The target is a DUF1036 domain-containing protein from an Actinomycetes bacterium.

Target sequence: MGLYFKNATVSPIWVIYGYESPGCEGGVDWAKKGWYQIMPASTVKVWSGWAGGDCWMYYAEDDFGHVWAGPYNTFVPWSNFDWCWNTASTSGKNIGMKIFCLDWDTMDHTKILTL

Starting minibinder: SKEIEKLMNKLKNEDLSNEEMMDLMYEIPDQFMKEEMKKVASVGAYTAEEISKSKIKYSPEDQALVLKIQKQLMNLPAKMIKIVKKKMKKRKQ

Modelled complex:
């Protein structure tokens, strides 16, 4: 079981993801966590539970200007974090996450990152 | 806004495929950011996609406004995701 990200490119990728967090401060029941470095051809587990029946957000980047981005904007720090969605600081950047929703019968899921 | 209300009503009330629901999950926040970011002097012409790719450095004053807009944006995902999850659950039953 779990949610995974696989790097199907030739460069390291840094991933952050968004997950539902009921009661998180700031009035939005979502949290964000990163950064996960994924080496080429490698897979990283970010969540251990049943992945289906939920929506997940993510953002990713490499050192060569490629980004995996979407419209769900939030602030993220340069360092590793596990924050409520509305948390921000003075050191980081604004990014936008992609979203995907999984059918209830999906036990685990691997989001494959390609160019 | 009236455009966002139209899109939310479409999500709530129409019989949509999974693909159509996911298109709205992108279109609604894009429309919201397009409308709200006009208030930010340094980024008024940028699309939501350009903003999401972190191509813009905000002044300290603009960053404070952007954070307020980002917080308001997230009220939409909370509602939209509940609708999508309910529609997906009904289709599995």
């Amino acid at each position: 079981m779990g949610l995974y990200f696989k790097n199907a490119t030739v460069s390291p990728i840094w991933v952050i993801y968004g997950y539902e967090s009921p009661g998180c401060e700031g009035g939005v029941d979502w949290a964000k966590k990163g950064w996960y470095q994924i080496m080429p051809a490698s897979t990283v587990k970010v969540w251990s539970g049943w992945a289906g029946g939920d929506c997940w957000m993510y953002y990713a980047e490499d050192d060569f200007g490629h980004v995996w981005a979407g419209p769900y904007n939030t602030f993220v720090p340069w360092s590793n974090f596990d924050w409520c969605w509305n948390t921000a600081s003075t050191s980081g950047k604004n990014i936008g996450m992609k979203i995907f929703c999984l059918d209830w019968d999906t036990m685990d899921h691997t989001k494959i990152l390609t160019l | 806004s009236k455009e966002i209300e139209k899109l939310m009503n479409k999500l709530k009330n129409e019989d949509l495929s999974n693909e159509e629901m996911m298109d709205l999950m992108y279109e609604i926040p894009d429309q919201f950011m397009k409308e709200e970011m006009k208030k930010v002097a340094s980024v008024g012409a940028y699309t939501a996609e350009e903003i999401s790719k972190s191509k813009i450095k905000y002044s300290p004053e603009d960053q404070a406004l952007v954070l307020k807009i980002q917080k308001q944006l997230m009220n939409l995902p909370a509602k939209m995701i509940k609708i999508v999850k309910k529609k997906m659950k009904k289709r599995k039953q």

Every structure and outcome here comes from computation, so "better" and "worse" describe predictions and not measured affinities.

Suppose we introduce Ser54→Tyr into the binder. What happens to its binding? It is predicted to weaken sharply. Ser54 sits in a binder loop and hydrogen-bonds to the backbone of the target's Asn94. With tyrosine, no reliable bound arrangement emerges. Tyrosine also has a hydroxyl, but at the far end of a bulky ring, so it probably cannot fit where serine does. The starting sequence remains our working design.

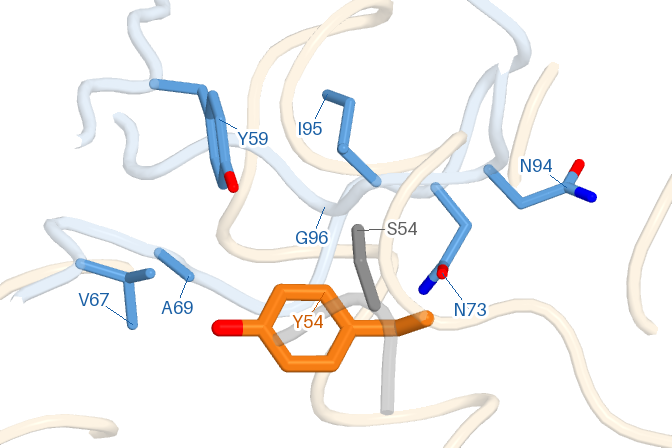
Ser54→Tyr on the earlier pose near target Val67, Asn94 and Gly96, with the old side chain gray, the new one orange and target residues blue. These views use one predicted model apiece and draw its polar contacts as dashes; a bond that most other predictions lack is treated as absent in the text.

Is binding lost with Met74→Val? Yes, the predicted decline is steep. Met74, on the binder's fourth helix, rests against a hydrophobic patch made of the target's Val28, Trp30, Met57 and Trp85. The valine variant cannot be placed on the target with confidence. Valine is greasy enough for such a patch but may be too short to fill it, and methionine stays.

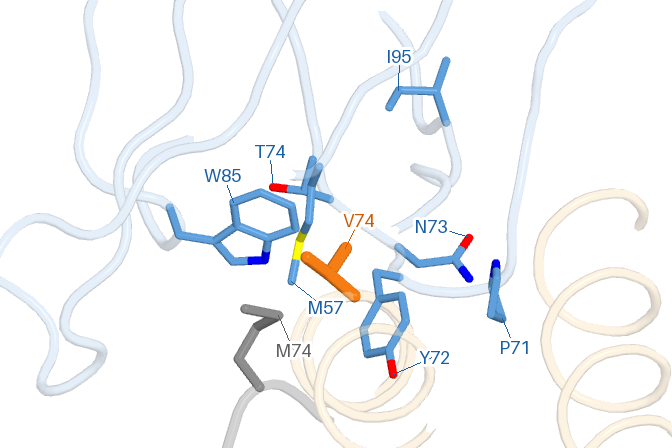
Met74→Val on the earlier pose, with target Met57, Tyr72 and Trp85.

Does binding get worse or better with Gln70→Ser? Much worse, most likely. From the fourth helix, Gln70 lies against the target's Asn73 and Thr74 and hydrogen-bonds to its Asn94. Serine yields no trustworthy model of the complex. It is still polar, but presumably lacks the length to reach the same partners, so we keep glutamine.

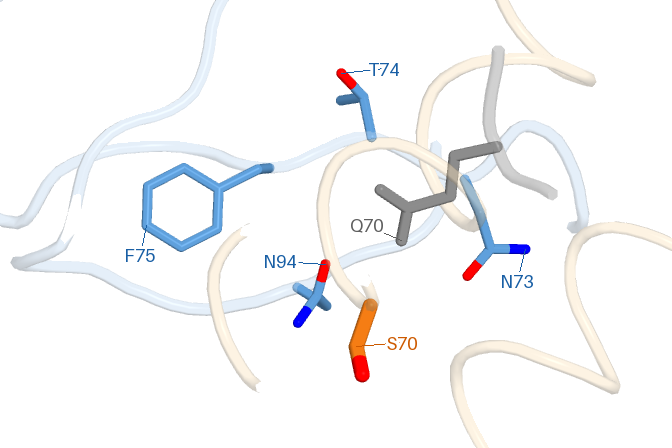
Gln70→Ser on the earlier pose, with target Asn73, Thr74 and Asn94.

What would happen if we made Ile81→Leu? Binding would probably fall a long way. Ile81, further along the same helix, nestles against the target's Trp30, Cys55 and Ile99, while the leucine variant finds no convincing fit. The two side chains have the same atoms and branch at different points, which suggests that this site cares about shape as well as hydrophobicity. Isoleucine stays.

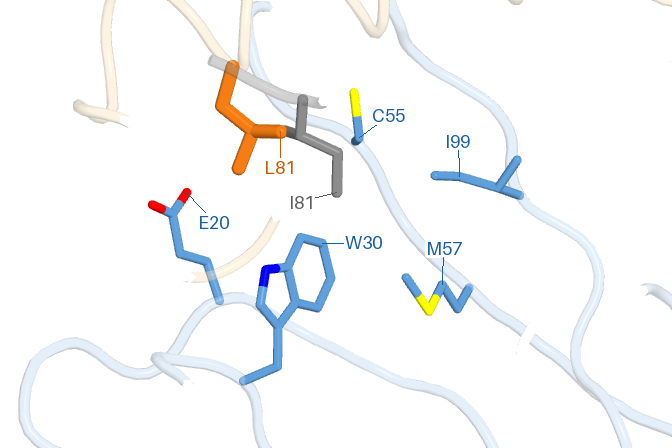
Ile81→Leu on the earlier pose, with target Trp30, Cys55 and Ile99.

Is binding lost with Met74→Ile? No, the prediction is a gain. Isoleucine keeps methionine's contacts with the target's Val28 and Trp85 but gives up Trp30 and Met57. The surroundings adjust too: binder Pro77 takes over target Met57, binder Tyr26 meets target Lys98, and binder Gln70 adds a hydrogen bond to target Asn73. In exchange, binder Tyr58, Lys71 and Met88 let go of target Asn94, Asn86 and Leu102, respectively.

Valine is branched in the same way and fared badly here, so branching alone is not the explanation. Isoleucine may offer just enough extra reach while being less floppy than methionine. This variant becomes the working design.

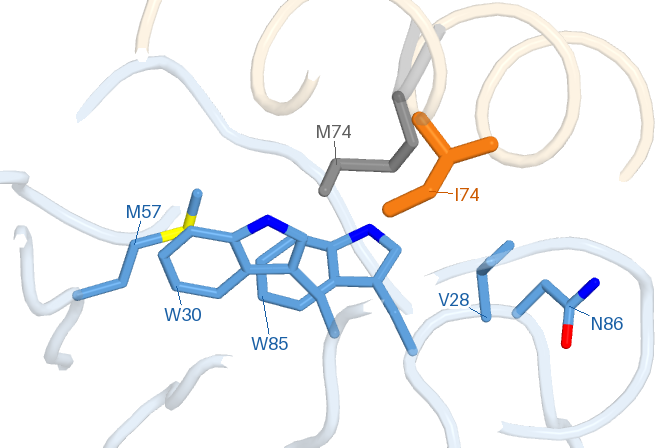
Met74→Ile, with target Val28, Trp30, Met57 and Trp85.

Is the Pro29→Leu variant a worse binder or a better one? Far worse, by prediction. Pro29, in the binder's second helix, sits against the target's Pro71 and Tyr72. With leucine, the binding mode becomes uncertain. Leucine normally suits a helix better than proline does, so the likelier problem is too much bulk where the chains come close. We leave this mutation behind.

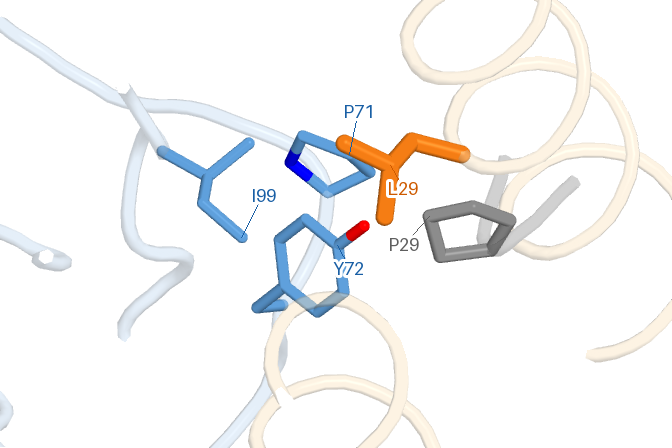
Pro29→Leu on the earlier pose, with target Pro71, Tyr72 and Ile99.

Suppose we try Ile51→Thr. How does binding respond? It is expected to drop heavily. Ile51, on the third helix, only grazes the target's Asn73, yet the threonine variant has no dependable placement on the target. So faint a contact does not explain the loss. Perhaps isoleucine supports the binder's own fold in a way that a smaller, polar residue cannot. The working design is unchanged.

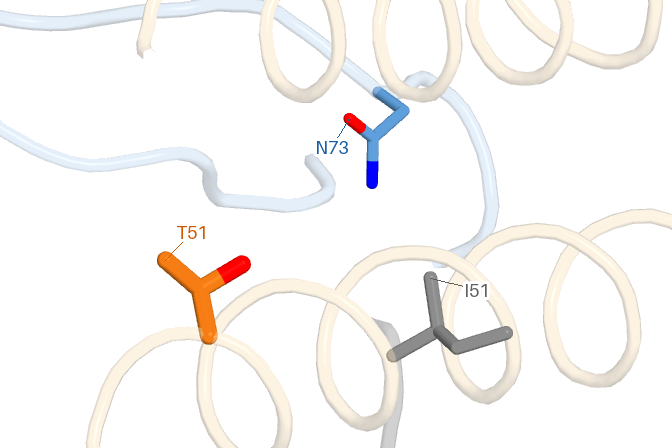
Ile51→Thr on the earlier pose, with target Asn73.

Does Met80→Ile cost us binding? Yes, a great deal in the prediction. Met80, on the fourth helix, leans on the target's Tyr72, which isoleucine only brushes. Binder Met25 gains target Cys101, but binder Pro77, Lys85 and Met88 lose their packing against target Met57, Asp54 and Asp103, respectively. The swap that helped at position 74 hurts here, plausibly because meeting this ring takes methionine's length and flexibility. Met80 stays.

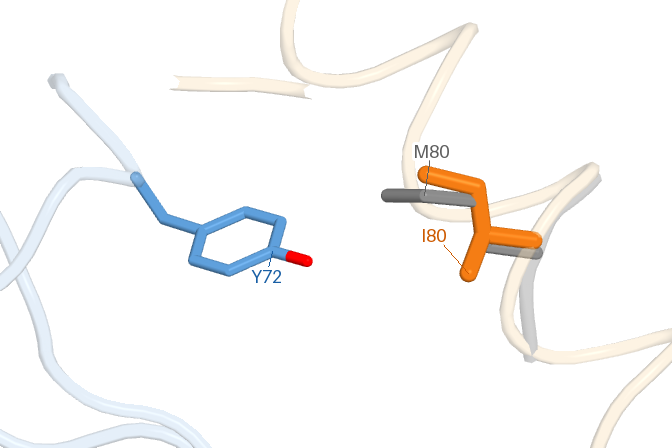
Met80→Ile, with target Tyr72.

Which way does binding go with Ala78→Lys? Most likely down, and by a lot. Ala78 lies on the fourth helix, just within reach of the target's Trp30. No credible complex is found with lysine. A light contact need not mean spare room, and a long, charged side chain may be hard to accommodate beside this hydrophobic patch. We keep alanine.

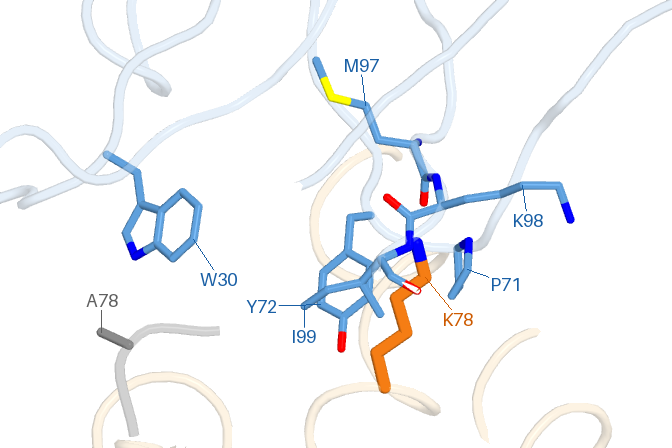
Ala78→Lys on the earlier pose, with target Trp30, Tyr72 and Ile99.

Suppose the binder carries Tyr26→Arg. What happens then? Binding probably weakens drastically. Tyr26, on the second helix, lies against the target's Pro71, Lys98 and Ile99 and hydrogen-bonds to the Ile99 backbone. The arginine variant does not settle into a clear bound position. Aromatic rings pair well with proline, and arginine may both forfeit that fit and bring an unwelcome positive charge near target Lys98. The mutation is dropped.

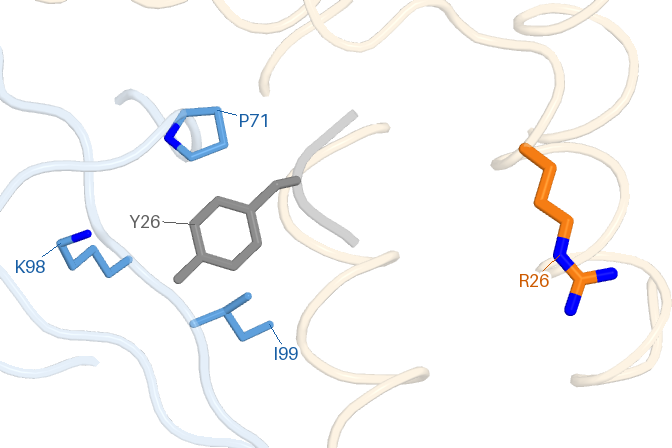
Tyr26→Arg on the earlier pose, with target Pro71, Lys98 and Ile99.

Is binding lost with Met33→Arg? Yes, modelled binding falls steeply. Met33, also on the second helix, presses against the target's Asn73, whereas arginine merely skims Asn73 and Pro71. On the binder's fourth helix, Gln63 and Gln70 lose their respective hydrogen bonds to target Asn94 and Asn73, and Leu67 leaves target Ala88. New contacts from binder Ile74 to target Asn86 and binder Met88 to target Leu102 do not make up for this. The charged side chain seems to unsettle the neighboring polar network, so methionine stays.

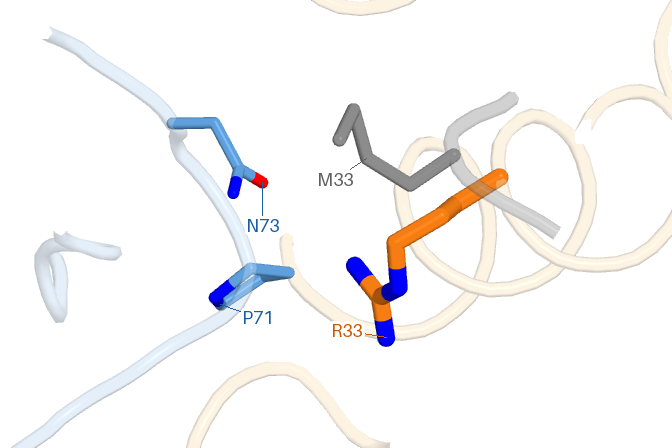
Met33→Arg, with target Pro71 and Asn73.

Does binding get worse or better with Tyr26→Lys? Much worse, in all likelihood. As with arginine, no well-defined complex takes the place of tyrosine's contacts with the target's Pro71, Lys98 and Ile99. Both replacements are flexible and positively charged, so we cannot tell whether the missing ring or the added charge matters more. Tyr26 remains.

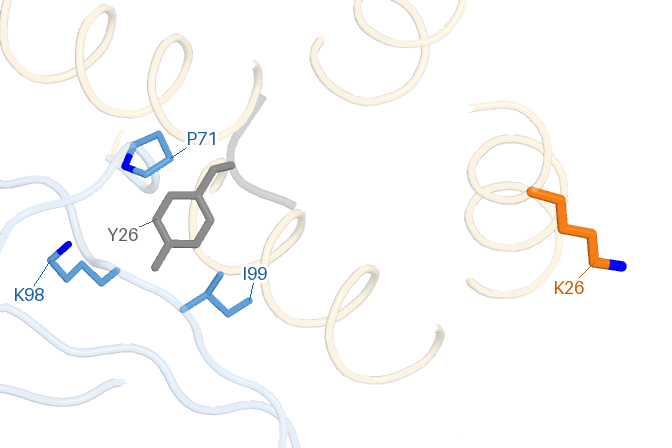
Tyr26→Lys on the earlier pose, with target Pro71, Lys98 and Ile99.

What would Ala78→Pro do to binding? It would probably weaken it severely. Alanine's slight touch on the target's Trp30 gives way to a model in which the binder's position is in doubt. Proline lacks a backbone NH and, coming right after the binder's Pro77, may distort the helix. Together with the lysine result, this suggests that the position needs something both small and helix-friendly. Alanine stays.

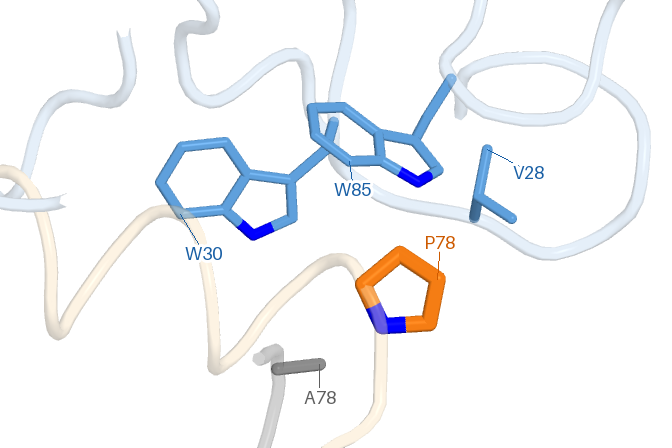
Ala78→Pro on the earlier pose, with target Val28, Trp30 and Trp85.

Does Lys89→Trp cost us binding? No, it is predicted to improve it. Near the end of the fourth helix, Lys89 rests against the target's Trp104, and tryptophan keeps that partner. The only other change is that binder Met88 loses target Asp103. With no new partner to explain the gain, the likely reason is contact quality: a broad, rigid ring can cover another tryptophan better than lysine's thin chain. Trp89 joins Ile74 in the working design.

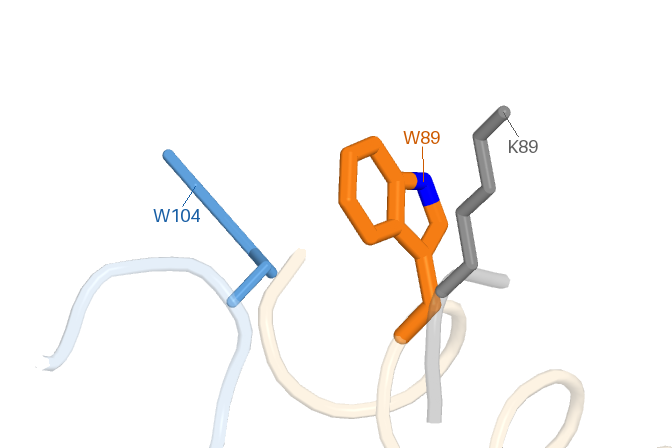
Lys89→Trp, with target Trp104.

Is the Pro29→Gly variant a worse binder or a better one? Better, most likely. Proline's packing against the target's Pro71 and Tyr72 is replaced by a hydrogen bond from the glycine backbone to Tyr72. Contacts shift along the second helix: binder Asn18 hydrogen-bonds to target Asp103, binder Met22 trades target Ile99 for Phe100, and binder Met25 gains target Cys101. Binder Tyr26 loses its packing and hydrogen bond with target Ile99, so those are apparently dispensable in this arrangement.

Glycine is usually a poor helix former, but it has the backbone NH that proline lacks and takes up very little room. Given leucine's poor showing, a close backbone approach seems to be what this spot rewards. Gly29 is carried forward.

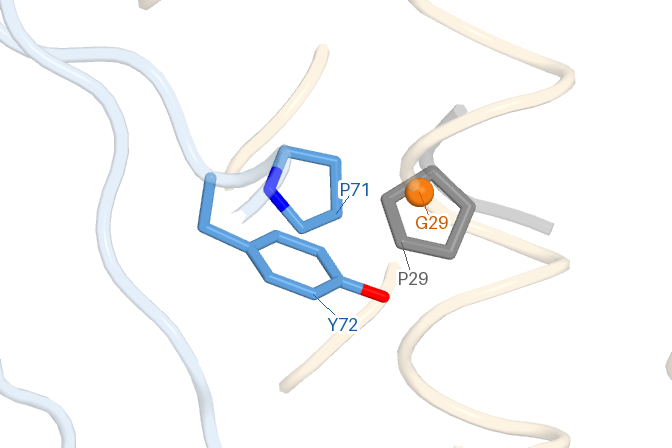
Pro29→Gly, with target Pro71 and Tyr72.

Suppose we introduce Met22→Gln. What happens to binding? It is expected to weaken greatly. Met22, on the second helix, lies against the target's Phe100 and Cys101. Glutamine holds on to Phe100 alone, and binder Asp30 also slips off target Pro71. The side chains are similar in length, so the likely trouble is a polar amide on a surface that suits methionine's nonpolar sulfur. We keep Met22.

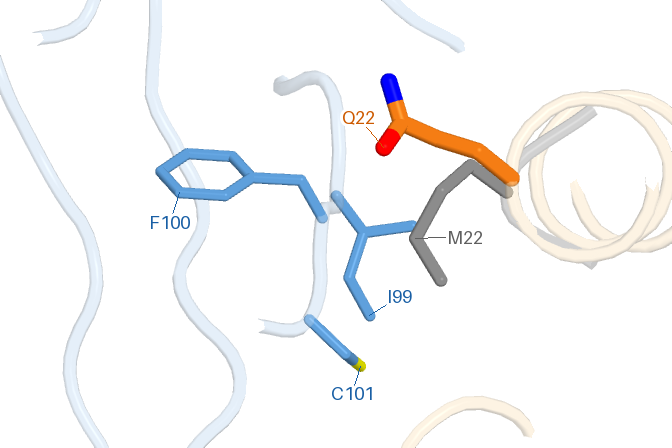
Met22→Gln, with target Ile99, Phe100 and Cys101.

Is binding lost with Gln63→Ile? Yes, the computed decline is large. Gln63, early in the fourth helix, hydrogen-bonds to the target's Asn94, while isoleucine makes no lasting contact. Binder Gln70 also loses its hydrogen bond to target Asn73, and binder Tyr26 and Lys71 come away from target Gly70 and Asn86. Binder Leu67 and Ile74 pick up target Phe75 and Val28, but this extra hydrophobic packing appears to be a poor trade for the polar links. Glutamine stays.

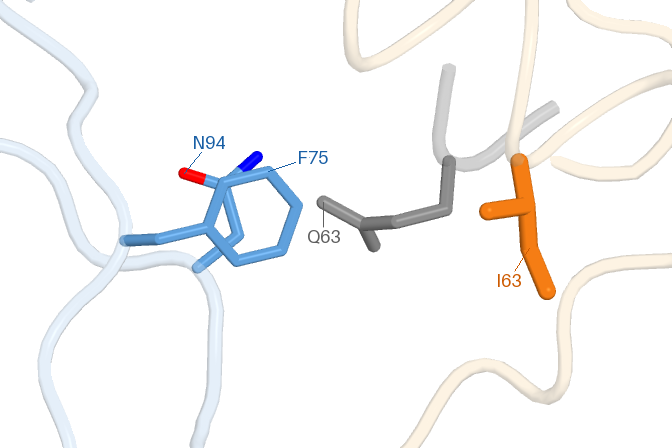
Gln63→Ile, with target Phe75 and Asn94.

Which way does binding go with Met88→Lys? Sharply down, according to the prediction. Met88, late in the fourth helix, sits against the target's Cys101 and Leu102, and lysine finds no steady partner. Binder Trp89 reaches over to target Leu102 and Asp103 and binder Ile74 gains target Val28, but binder Lys85 and Lys92 lose target Cys55 and Asp103. Despite the acidic residue nearby, this position seems to need a hydrophobic tip. The mutation is dropped.

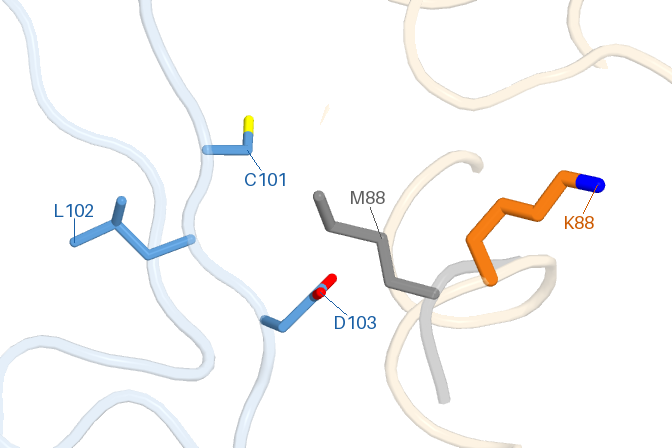
Met88→Lys, with target Cys101, Leu102 and Asp103.

The best design overall carries Pro29→Gly + Met74→Ile + Lys89→Trp. It is predicted to bind far better than the starting sequence, and its interface is modelled with confidence.

Final minibinder: SKEIEKLMNKLKNEDLSNEEMMDLMYEIGDQFMKEEMKKVASVGAYTAEEISKSKIKYSPEDQALVLKIQKQLINLPAKMIKIVKKKMWKRKQ

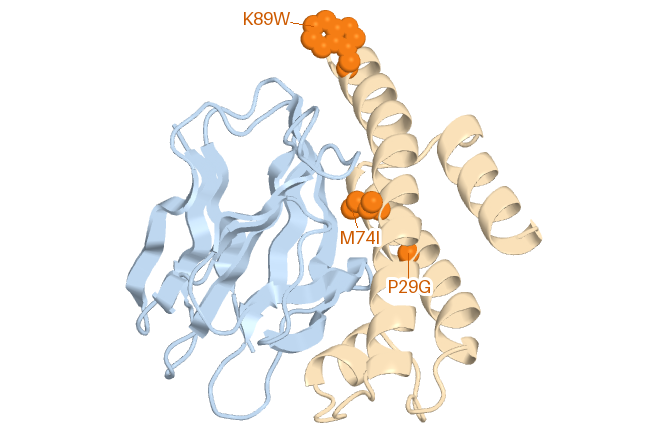
The whole final complex, with the target pale blue, the binder pale orange and the side chains that differ from the start as orange spheres.

What does this target want from a binder? The predictions favor closely fitted hydrophobic side chains along the binder's fourth helix: Ile74 against target Trp30 and Trp85, Met80 against target Tyr72, Ile81 against target Trp30 and Cys55, Met88 against target Cys101 and Leu102, and Trp89 against target Trp104. On the second helix, they favor Met22 at target Phe100 and Cys101, aromatic Tyr26 at target Pro71, Met33 at target Asn73, and a tiny Gly29 whose backbone can bond to target Tyr72.

The favored polar contacts center on the target's Asn94, reached by binder Gln63 and Gln70, with Gln70 also bonding to target Asn73. The final model has salt bridges from binder Lys85 to target Glu20 and Asp54, and from binder Lys92 to target Asp105, though no step tests them directly.

The predictions argue against positive charge at binder positions 26, 33, 78 and 88, bulk at 29 and 54, proline at 78, the polar replacements tried at 22 and 51, and shortening Gln70 or making Gln63 hydrophobic. Even mild-looking swaps, such as valine at 74, isoleucine at 80 or leucine at 81, are strongly disfavored, which suggests that each hydrophobic site needs its own length and shape.